Target: hydrogenase maturation factor HypA from Verrucomicrobiota bacterium.

Target sequence: MILHEFSIAQTIVQAVLAELKKVQPSRLVRARIVAGGLHQLVSANLTFAYKVLTKETPAAGSFLSIRRVPITAECRQCHWRGKIRGALFACGRCKSGDIEITGGRELYLDSIEVEQGDPS

Starting binder sequence: DPNEIDITIRVRKLDDGETYAYRITARVGDDVYTLEFTAEKDDDGYFVLTYPNGDTVTVPEKFLDPRELLFSLAAQFQTLFGNNVTITLEIQ

A model of the two together, with the target as the first chain:
């Protein structure tokens, strides 16, 4: 199953609409999220859900951008610190599985970009 | 009705006999949104989904025969969109 991109998109859209309400009148241009690698988000799925969910809202026509944060870990065996790439959660130096995850859990709306309301 | 959403989920087996192409189309008012990926079973029994930009995700076999994946996607759309959505499933 393409797991929670649609549920995450719904949460993102609610946050976007809440922030957009604070800056009315304005037109939403772009929403930027920060997403850690542990969420395993697929950009195509998330963008599709975002577009569908925003069509009938004040956020319609806006773009979603995703800043990715790598999964990071510290090895308890050799004290290596680094990025985890792919699905194998192991030390990049000694290959031990005895690691502590130190980053990659982030998921939040970072910013919105708006155009001010119609001049008149 | 401006709140109605028509979603078509199409699954078809490709000519290699081992890859399934998924196309999800959402019609919302006058706009059409499309999501595409392929699914192929790997040597360990996992399914690898490949998107047009080259991104991949691997999912466990217990969640994926292509018909079960289609059913799961349809259920997720029904949960998110409720009574405002019509879902059409095409399997070939």
């Amino acid at each position: 199953m393409i797991l929670h991109e649609f549920s995450i998109a719904q949460t993102i859209v609610q946050a976007v609409l809440a922030e957009l309400k604070k800056v009315q009148p304005s037109r939403l241009v772009r929403a930027r999220i920060v997403a850690g690698g542990l969420h395993q988000l697929v950009s195509a799925n998330l963008t599709f859900a975002y577009k569908v969910l925003t069509k009938e809202t004040p956020a319609a026509g806006s773009f979603l951008s995703i800043r990715r944060v790598p999964i990071t870990a510290e090895c308890r065996q050799c004290h290596w610190r680094g990025k985890i790439r792919g699905a194998l959660f192991a030390c990049g130096r000694c290959k031990s599985g005895d690691i502590e995850i130190t980053g990659g859990r982030e998921l939040y709306l970072d910013s919105i970009e708006v155009e001010q309301g119609d001049p008149s | 009705d401006p709140n109605e959403i028509d979603i078509t989920i199409r699954v078809r087996k490709l000519d290699d006999g081992e890859t399934y192409a998924y196309r999800i189309t959402a019609r919302v008012g006058d706009d059409v949104y499309t999501l595409e990926f392929t699914a192929e079973k790997d040597d360990d029994g996992y399914f690898v989904l490949t998107y047009p930009n080259g991104d991949t995700v691997t999912v466990p076999e217990k969640f994926l025969d292509p018909r079960e994946l289609l059913f799961s996607l349809a259920a997720q759309f029904q949960t998110l969109f409720g009574n405002n959505v019509t879902i059409t499933l095409e399997i070939q």

All structures and outcomes here were computed, and none was tested by experiment.

## Design 1: A26M + L49F

A26M + L49F was predicted to bind about as well as the starting design, which remained the lead. On the binder's second strand, Ala26 had touched the target's Phe48, and the longer methionine also reached Phe6 and Val52. On strand 4, Phe49 only grazed target Ile2, against which leucine had rested. A gain and a loss may have cancelled.

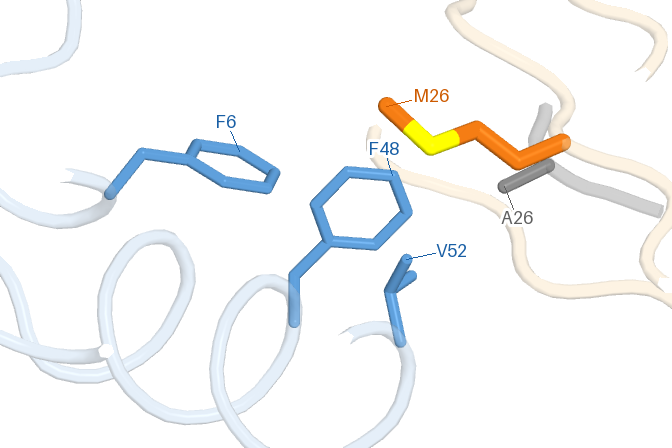
A26M beside target Phe6, Phe48 and Val52, with the old side chain gray, the new one orange and target residues blue. Throughout, dashed lines are the polar contacts of just the one model drawn; some don't hold up in repeat predictions, and the text doesn't count them.

## Design 2: D55E + V57Q

D55E + V57Q, both on strand 5, came out ahead in the prediction and became the current lead. Asp55 had made no lasting contact. Glutamate, one carbon longer, lay against target Val42 and Ser43, hydrogen-bonded to Ser43's side chain and backbone, and formed a salt bridge with Arg68. Gln57 kept valine's contact with target Val42. The added reach at 55 probably helped, though neither change was tried alone.

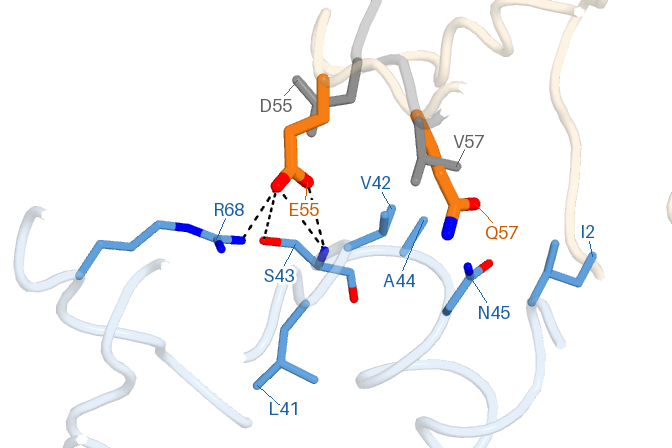
D55E + V57Q with target Val42, Ser43 and Arg68.

## Design 3: Q76G

Q76G was a poorer predicted binder than the current lead and was dropped. Gln76, in the binder's helix, had rested on target Phe6, whereas glycine merely brushed Leu3 and Phe6. Removing the side chain likely cost packing, and glycine also tends to destabilize helices.

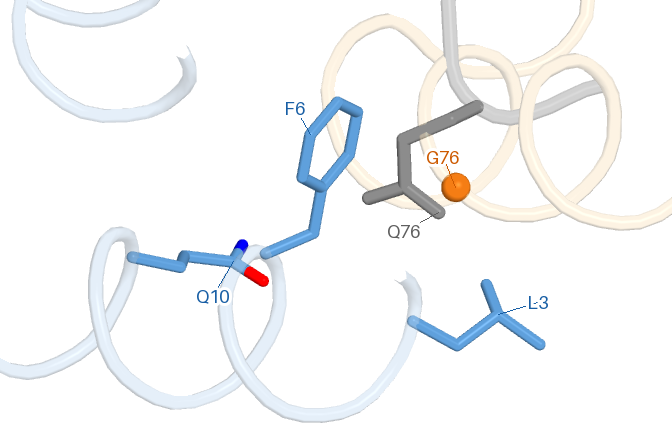
Q76G near target Leu3, Phe6 and Gln10.

## Design 4: Y33T

Y33T was predicted to bind better and took over as the current lead. On strand 3, tyrosine had covered target Phe48, Lys51, Val52 and Lys55. Threonine kept Phe48 and Lys51 and hydrogen-bonded to Lys55. Binder Ala26 gained contact with Phe48, and binder Asp31 traded its salt bridge to Lys55 for a backbone hydrogen bond. A small, polar residue suited to strands may have let the sheet sit more snugly on the target helix.

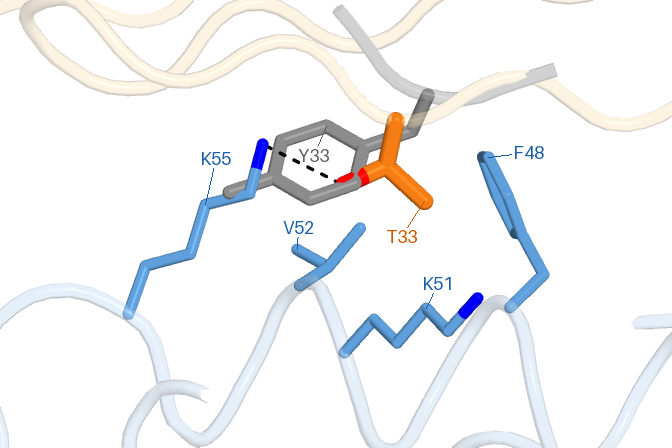
Y33T with target Phe48, Lys51, Val52 and Lys55.

## Design 5: L35F + F77M

L35F + F77M came out far behind the current lead in the prediction. On strand 3, Phe35 kept leucine's contacts with target Ala44 and Phe48 and added Asn45. In the helix, Met77 touched target Phe6 as phenylalanine had. Binder Glu55 lost a hydrogen bond to Ser43, but these small shifts hardly explained so large a drop.

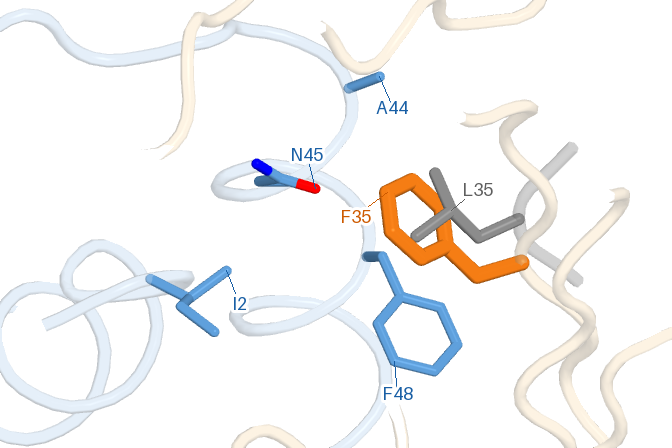
L35F with target Ile2, Ala44, Asn45 and Phe48.

## Design 6: Y51R + L80E

Y51R + L80E was predicted to bind much worse, and the lead stood. Tyr51 on strand 4 had lain over target Val42, Ala44 and Asn45, hydrogen-bonding to the last, while Leu80 in the helix had met target Phe6. The variant could not be placed reliably, so its contacts were unknown. Putting charges into two largely nonpolar contacts was a plausible cause.

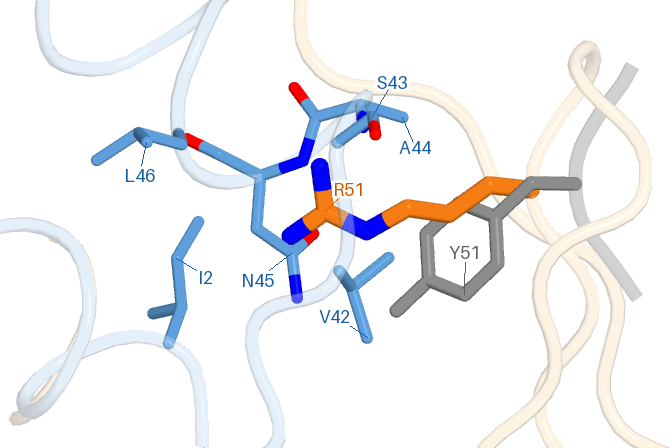
Y51R laid onto the earlier design's pose, near target Val42, Ala44 and Asn45.

## Design 7: T33I + L73N

T33I + L73N was inferior by the score and was set aside. Ile33 added contact with target Val52 but, lacking a hydroxyl, gave up the hydrogen bond to Lys55. In the helix, Leu73 had touched target Ile2, while the polar asparagine found no steady partner. Either loss could have been responsible.

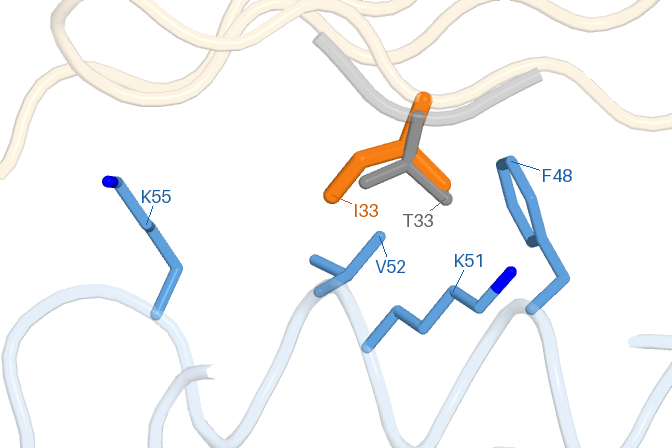
T33I with target Phe48, Lys51, Val52 and Lys55.

## Design 8: F77H

F77H was expected to hurt binding severely and was not kept. The binder's Phe77 had sat against target Phe6, but histidine held no consistent contact. Since this was the only change, it suggested that a smaller, more polar ring was a poor match for this hydrophobic patch.

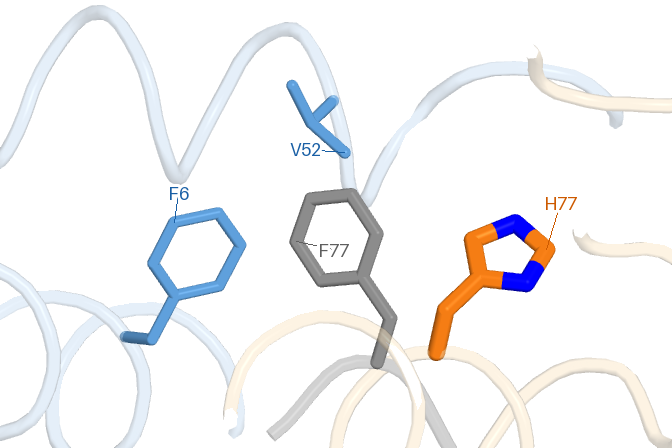
F77H near target Phe6 and Val52.

## Design 9: E55D + F77A

E55D + F77A was a far poorer predicted binder than the current lead. The shorter Asp55 scarcely reached target Ser43 and Arg68, losing glutamate's hydrogen bonds and salt bridge despite having the same charge. Ala77 lost the contact with target Phe6. Two separate anchors disappeared together, so the cost could not be divided between them.

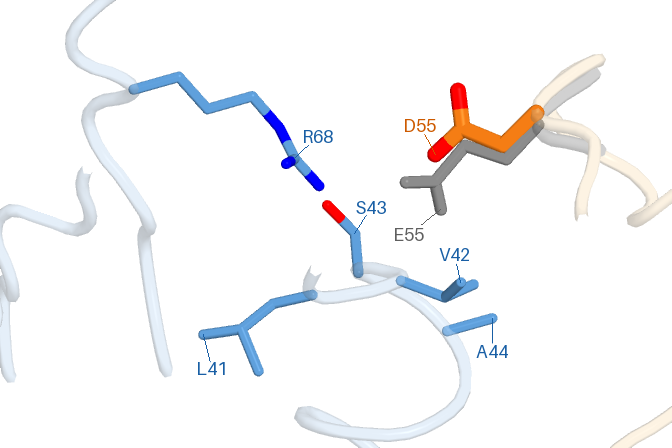
E55D near target Val42, Ser43 and Arg68.

## Design 10: L49G + Y51G

L49G + Y51G was predicted to bind far worse and was discarded. Leu49 had only skimmed target Met1, so little contact was lost there. Gly51 retained just a trace of contact with target Val42, without tyrosine's hold on Ala44 and Asn45. The missing ring probably mattered, and two glycines may also have loosened strand 4.

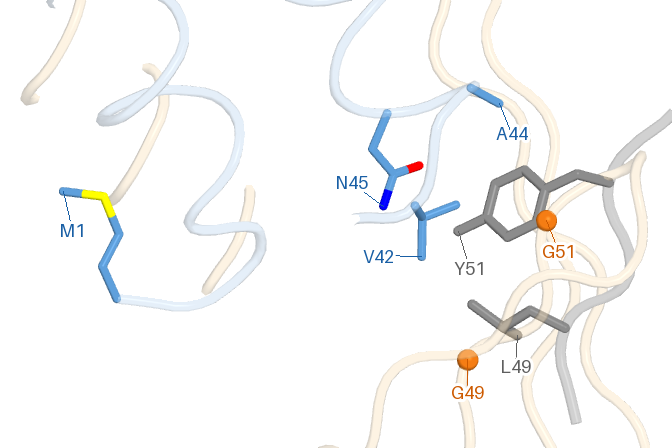
L49G + Y51G with target Met1, Val42, Ala44 and Asn45.

## Design 11: Y51R + F81L

Y51R + F81L fell well behind in the prediction, leaving the lead unchanged. Arg51 still touched target Ala44 and hydrogen-bonded to Asn45, but no longer covered Val42. In the helix, Leu81 met target Phe6, where phenylalanine had met Val52 and Leu53. Keeping the hydrogen bond at 51 did not rescue the pair, hinting that aromatic packing at one or both sites mattered.

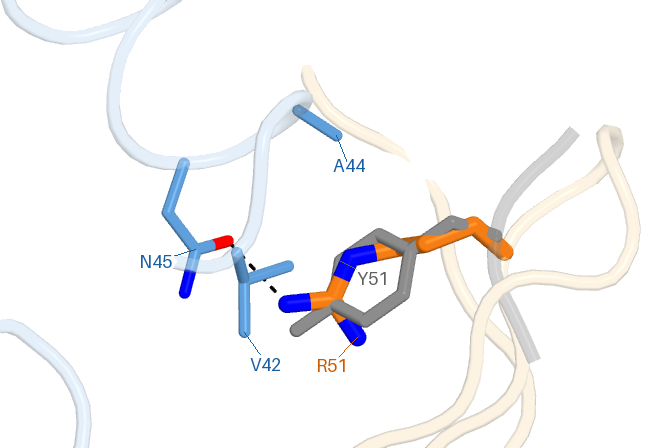
Y51R with target Val42, Ala44 and Asn45.

## Design 12: G29K + Q76E

G29K + Q76E was superior by the score and became the current lead. In a binder loop, Lys29 formed a salt bridge with target Glu56, where glycine had had no stable contact. Gln76 had leaned on target Leu3, whereas glutamate lay against Met1 and Leu3 and hydrogen-bonded to the backbone of Met1, Ile2 and Leu3. A carboxylate suits the exposed backbone NH groups at the start of a chain. Binder Asp31 also regained its salt bridge to Lys55. Either change, or both, could have supplied the gain.

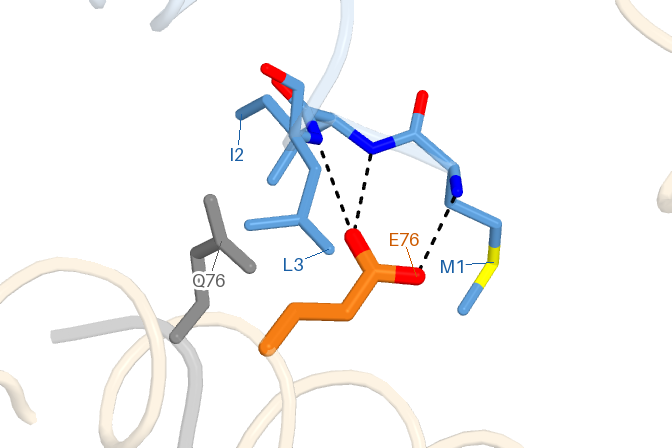
Q76E with target Met1, Ile2 and Leu3, the old binder laid onto the new pose.

## Design 13: D43K + F81L

D43K + F81L was predicted to bind worse and was not carried forward. Binder loop position 43 had no steady target contact with either charge. Leu81 touched target Leu53 instead of Phe6, and binder Gln57 and Glu76 both lost hydrogen bonds to the backbone of Met1. The smaller residue at 81 may have shifted the helix, though an indirect effect of Lys43 remained possible.

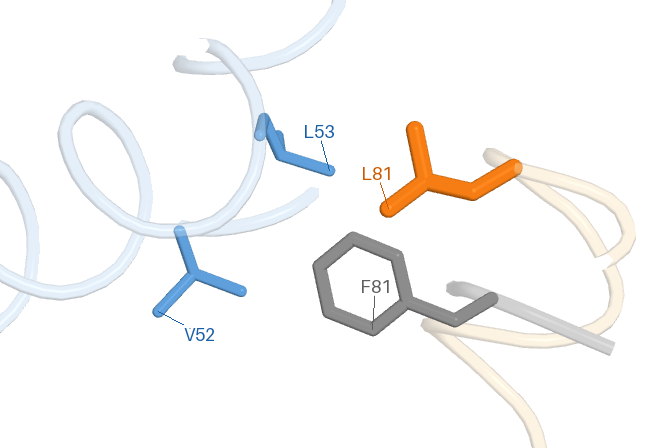
F81L near target Val52 and Leu53, the old binder laid onto the new pose.

## Design 14: F77L

F77L was a poorer predicted binder, so the current lead stayed. In that lead, Phe77 spanned target Ile2, Phe6 and Phe48, while leucine reached only Phe6. Together with the histidine result, this suggested that the site needed both the size and the nonpolar surface of phenylalanine.

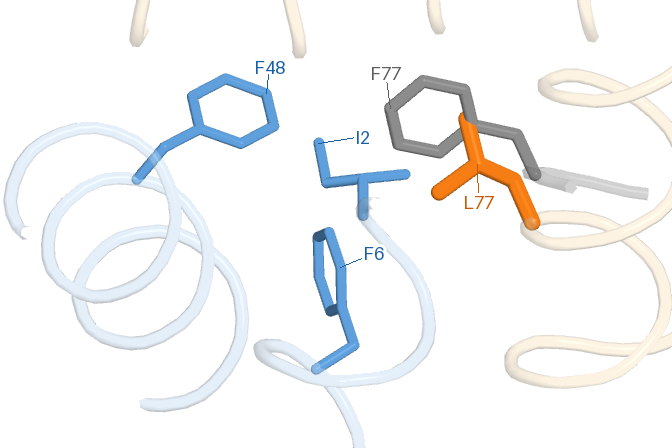
F77L with target Ile2, Phe6 and Phe48.

## Design 15: V28I + L80A

V28I + L80A came out level with the current lead in the prediction and did not replace it. On strand 2, Ile28 added target Glu56 to valine's contact with Lys55. Ala80 kept target Phe6 but lost Leu3. Both positions may have been tolerant, or the effects may have offset each other.

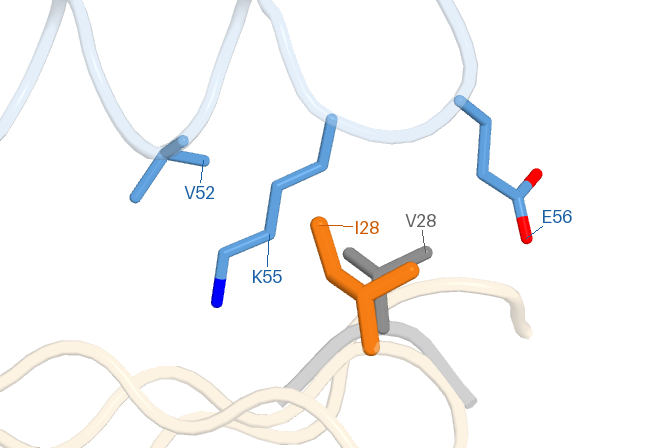
V28I near target Val52, Lys55 and Glu56.

## Design 16: I24H + E76Q

I24H + E76Q was expected to hurt binding greatly and was dropped. On strand 2, His24 kept isoleucine's contact with target Phe48 and added Ile2, but brought a polar ring into hydrophobic surroundings. Gln76 hydrogen-bonded to target Ser7 instead of the backbone of the first three residues. The result fitted a role for the carboxylate at 76, although His24 could have shared the blame.

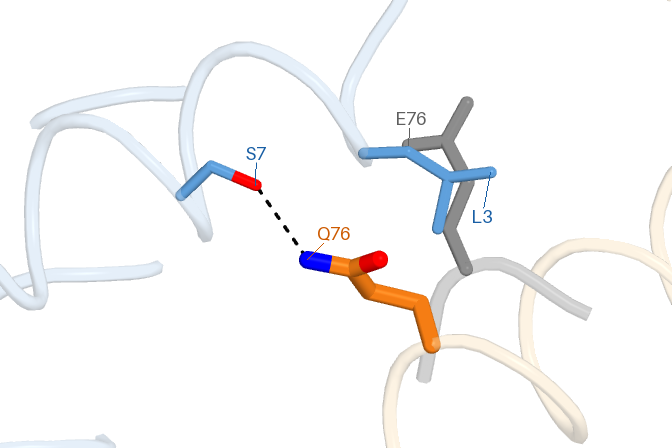
E76Q with target Leu3 and Ser7, the old binder laid onto the new pose.

## Design 17: L35Y + L69V

L35Y + L69V was predicted to bind much worse, and the lead held. Tyr35 kept target Phe48, exchanged Ala44 for Ile2 and hydrogen-bonded to Asn45. Val69 in the helix touched target Met1 as leucine had, while binder Glu76 lost its hydrogen bond to Leu3's backbone. Both rings tried at 35 appeared in much poorer predicted binders, suggesting crowding, but neither was tried alone.

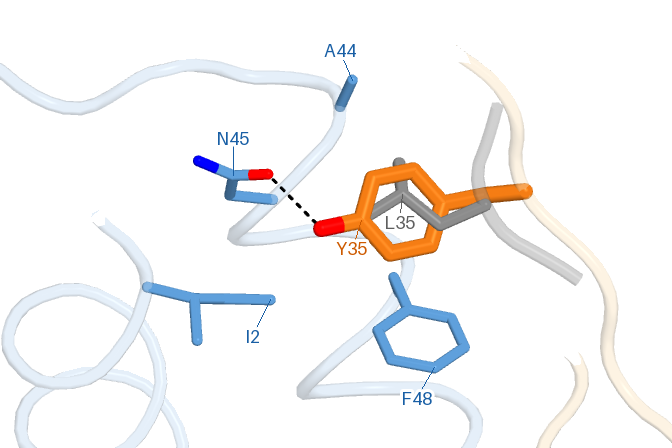
L35Y with target Ile2, Ala44, Asn45 and Phe48.

## The final design and the target's preferences

Design 12 was the best overall, carrying G29K + Y33T + D55E + V57Q + Q76E. It was predicted to bind far better than the starting design, with a confidently modelled interface.

Final binder sequence: DPNEIDITIRVRKLDDGETYAYRITARVKDDVTTLEFTAEKDDDGYFVLTYPNGETQTVPEKFLDPRELLFSLAAEFQTLFGNNVTITLEIQ

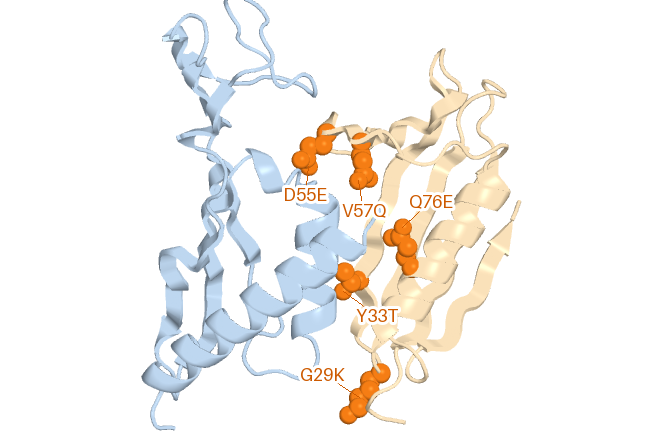
The final complex, with the target pale blue, the binder pale orange and side chains that differ from the start as orange spheres.

The predictions favored a hydrophobic center over the target's Ile2, Phe6 and Phe48. The clearest requirement was phenylalanine at binder position 77, supported by nonpolar Ile24, Ala26, Leu35, Leu73 and Phe81. Binder Tyr51 covered target Val42, Ala44 and Asn45, and every design that replaced it fared far worse, though always alongside a second change.

Around that center, the predictions favored polar side chains of the right reach. Threonine at binder position 33, beside target Lys55, was the only improvement from a lone change. Pairs of changes supported Glu55 for target Ser43 and Arg68, Glu76 for the backbone of the target's first residues, and Lys29 for target Glu56.

The predictions argued against smaller or polar residues at binder position 77 and glycine at 76. Less certainly, they disfavored rings at 35, the loss of aromatics at 51 and 81, shortening Glu55, and polar or charged residues at 24, 73 and 80.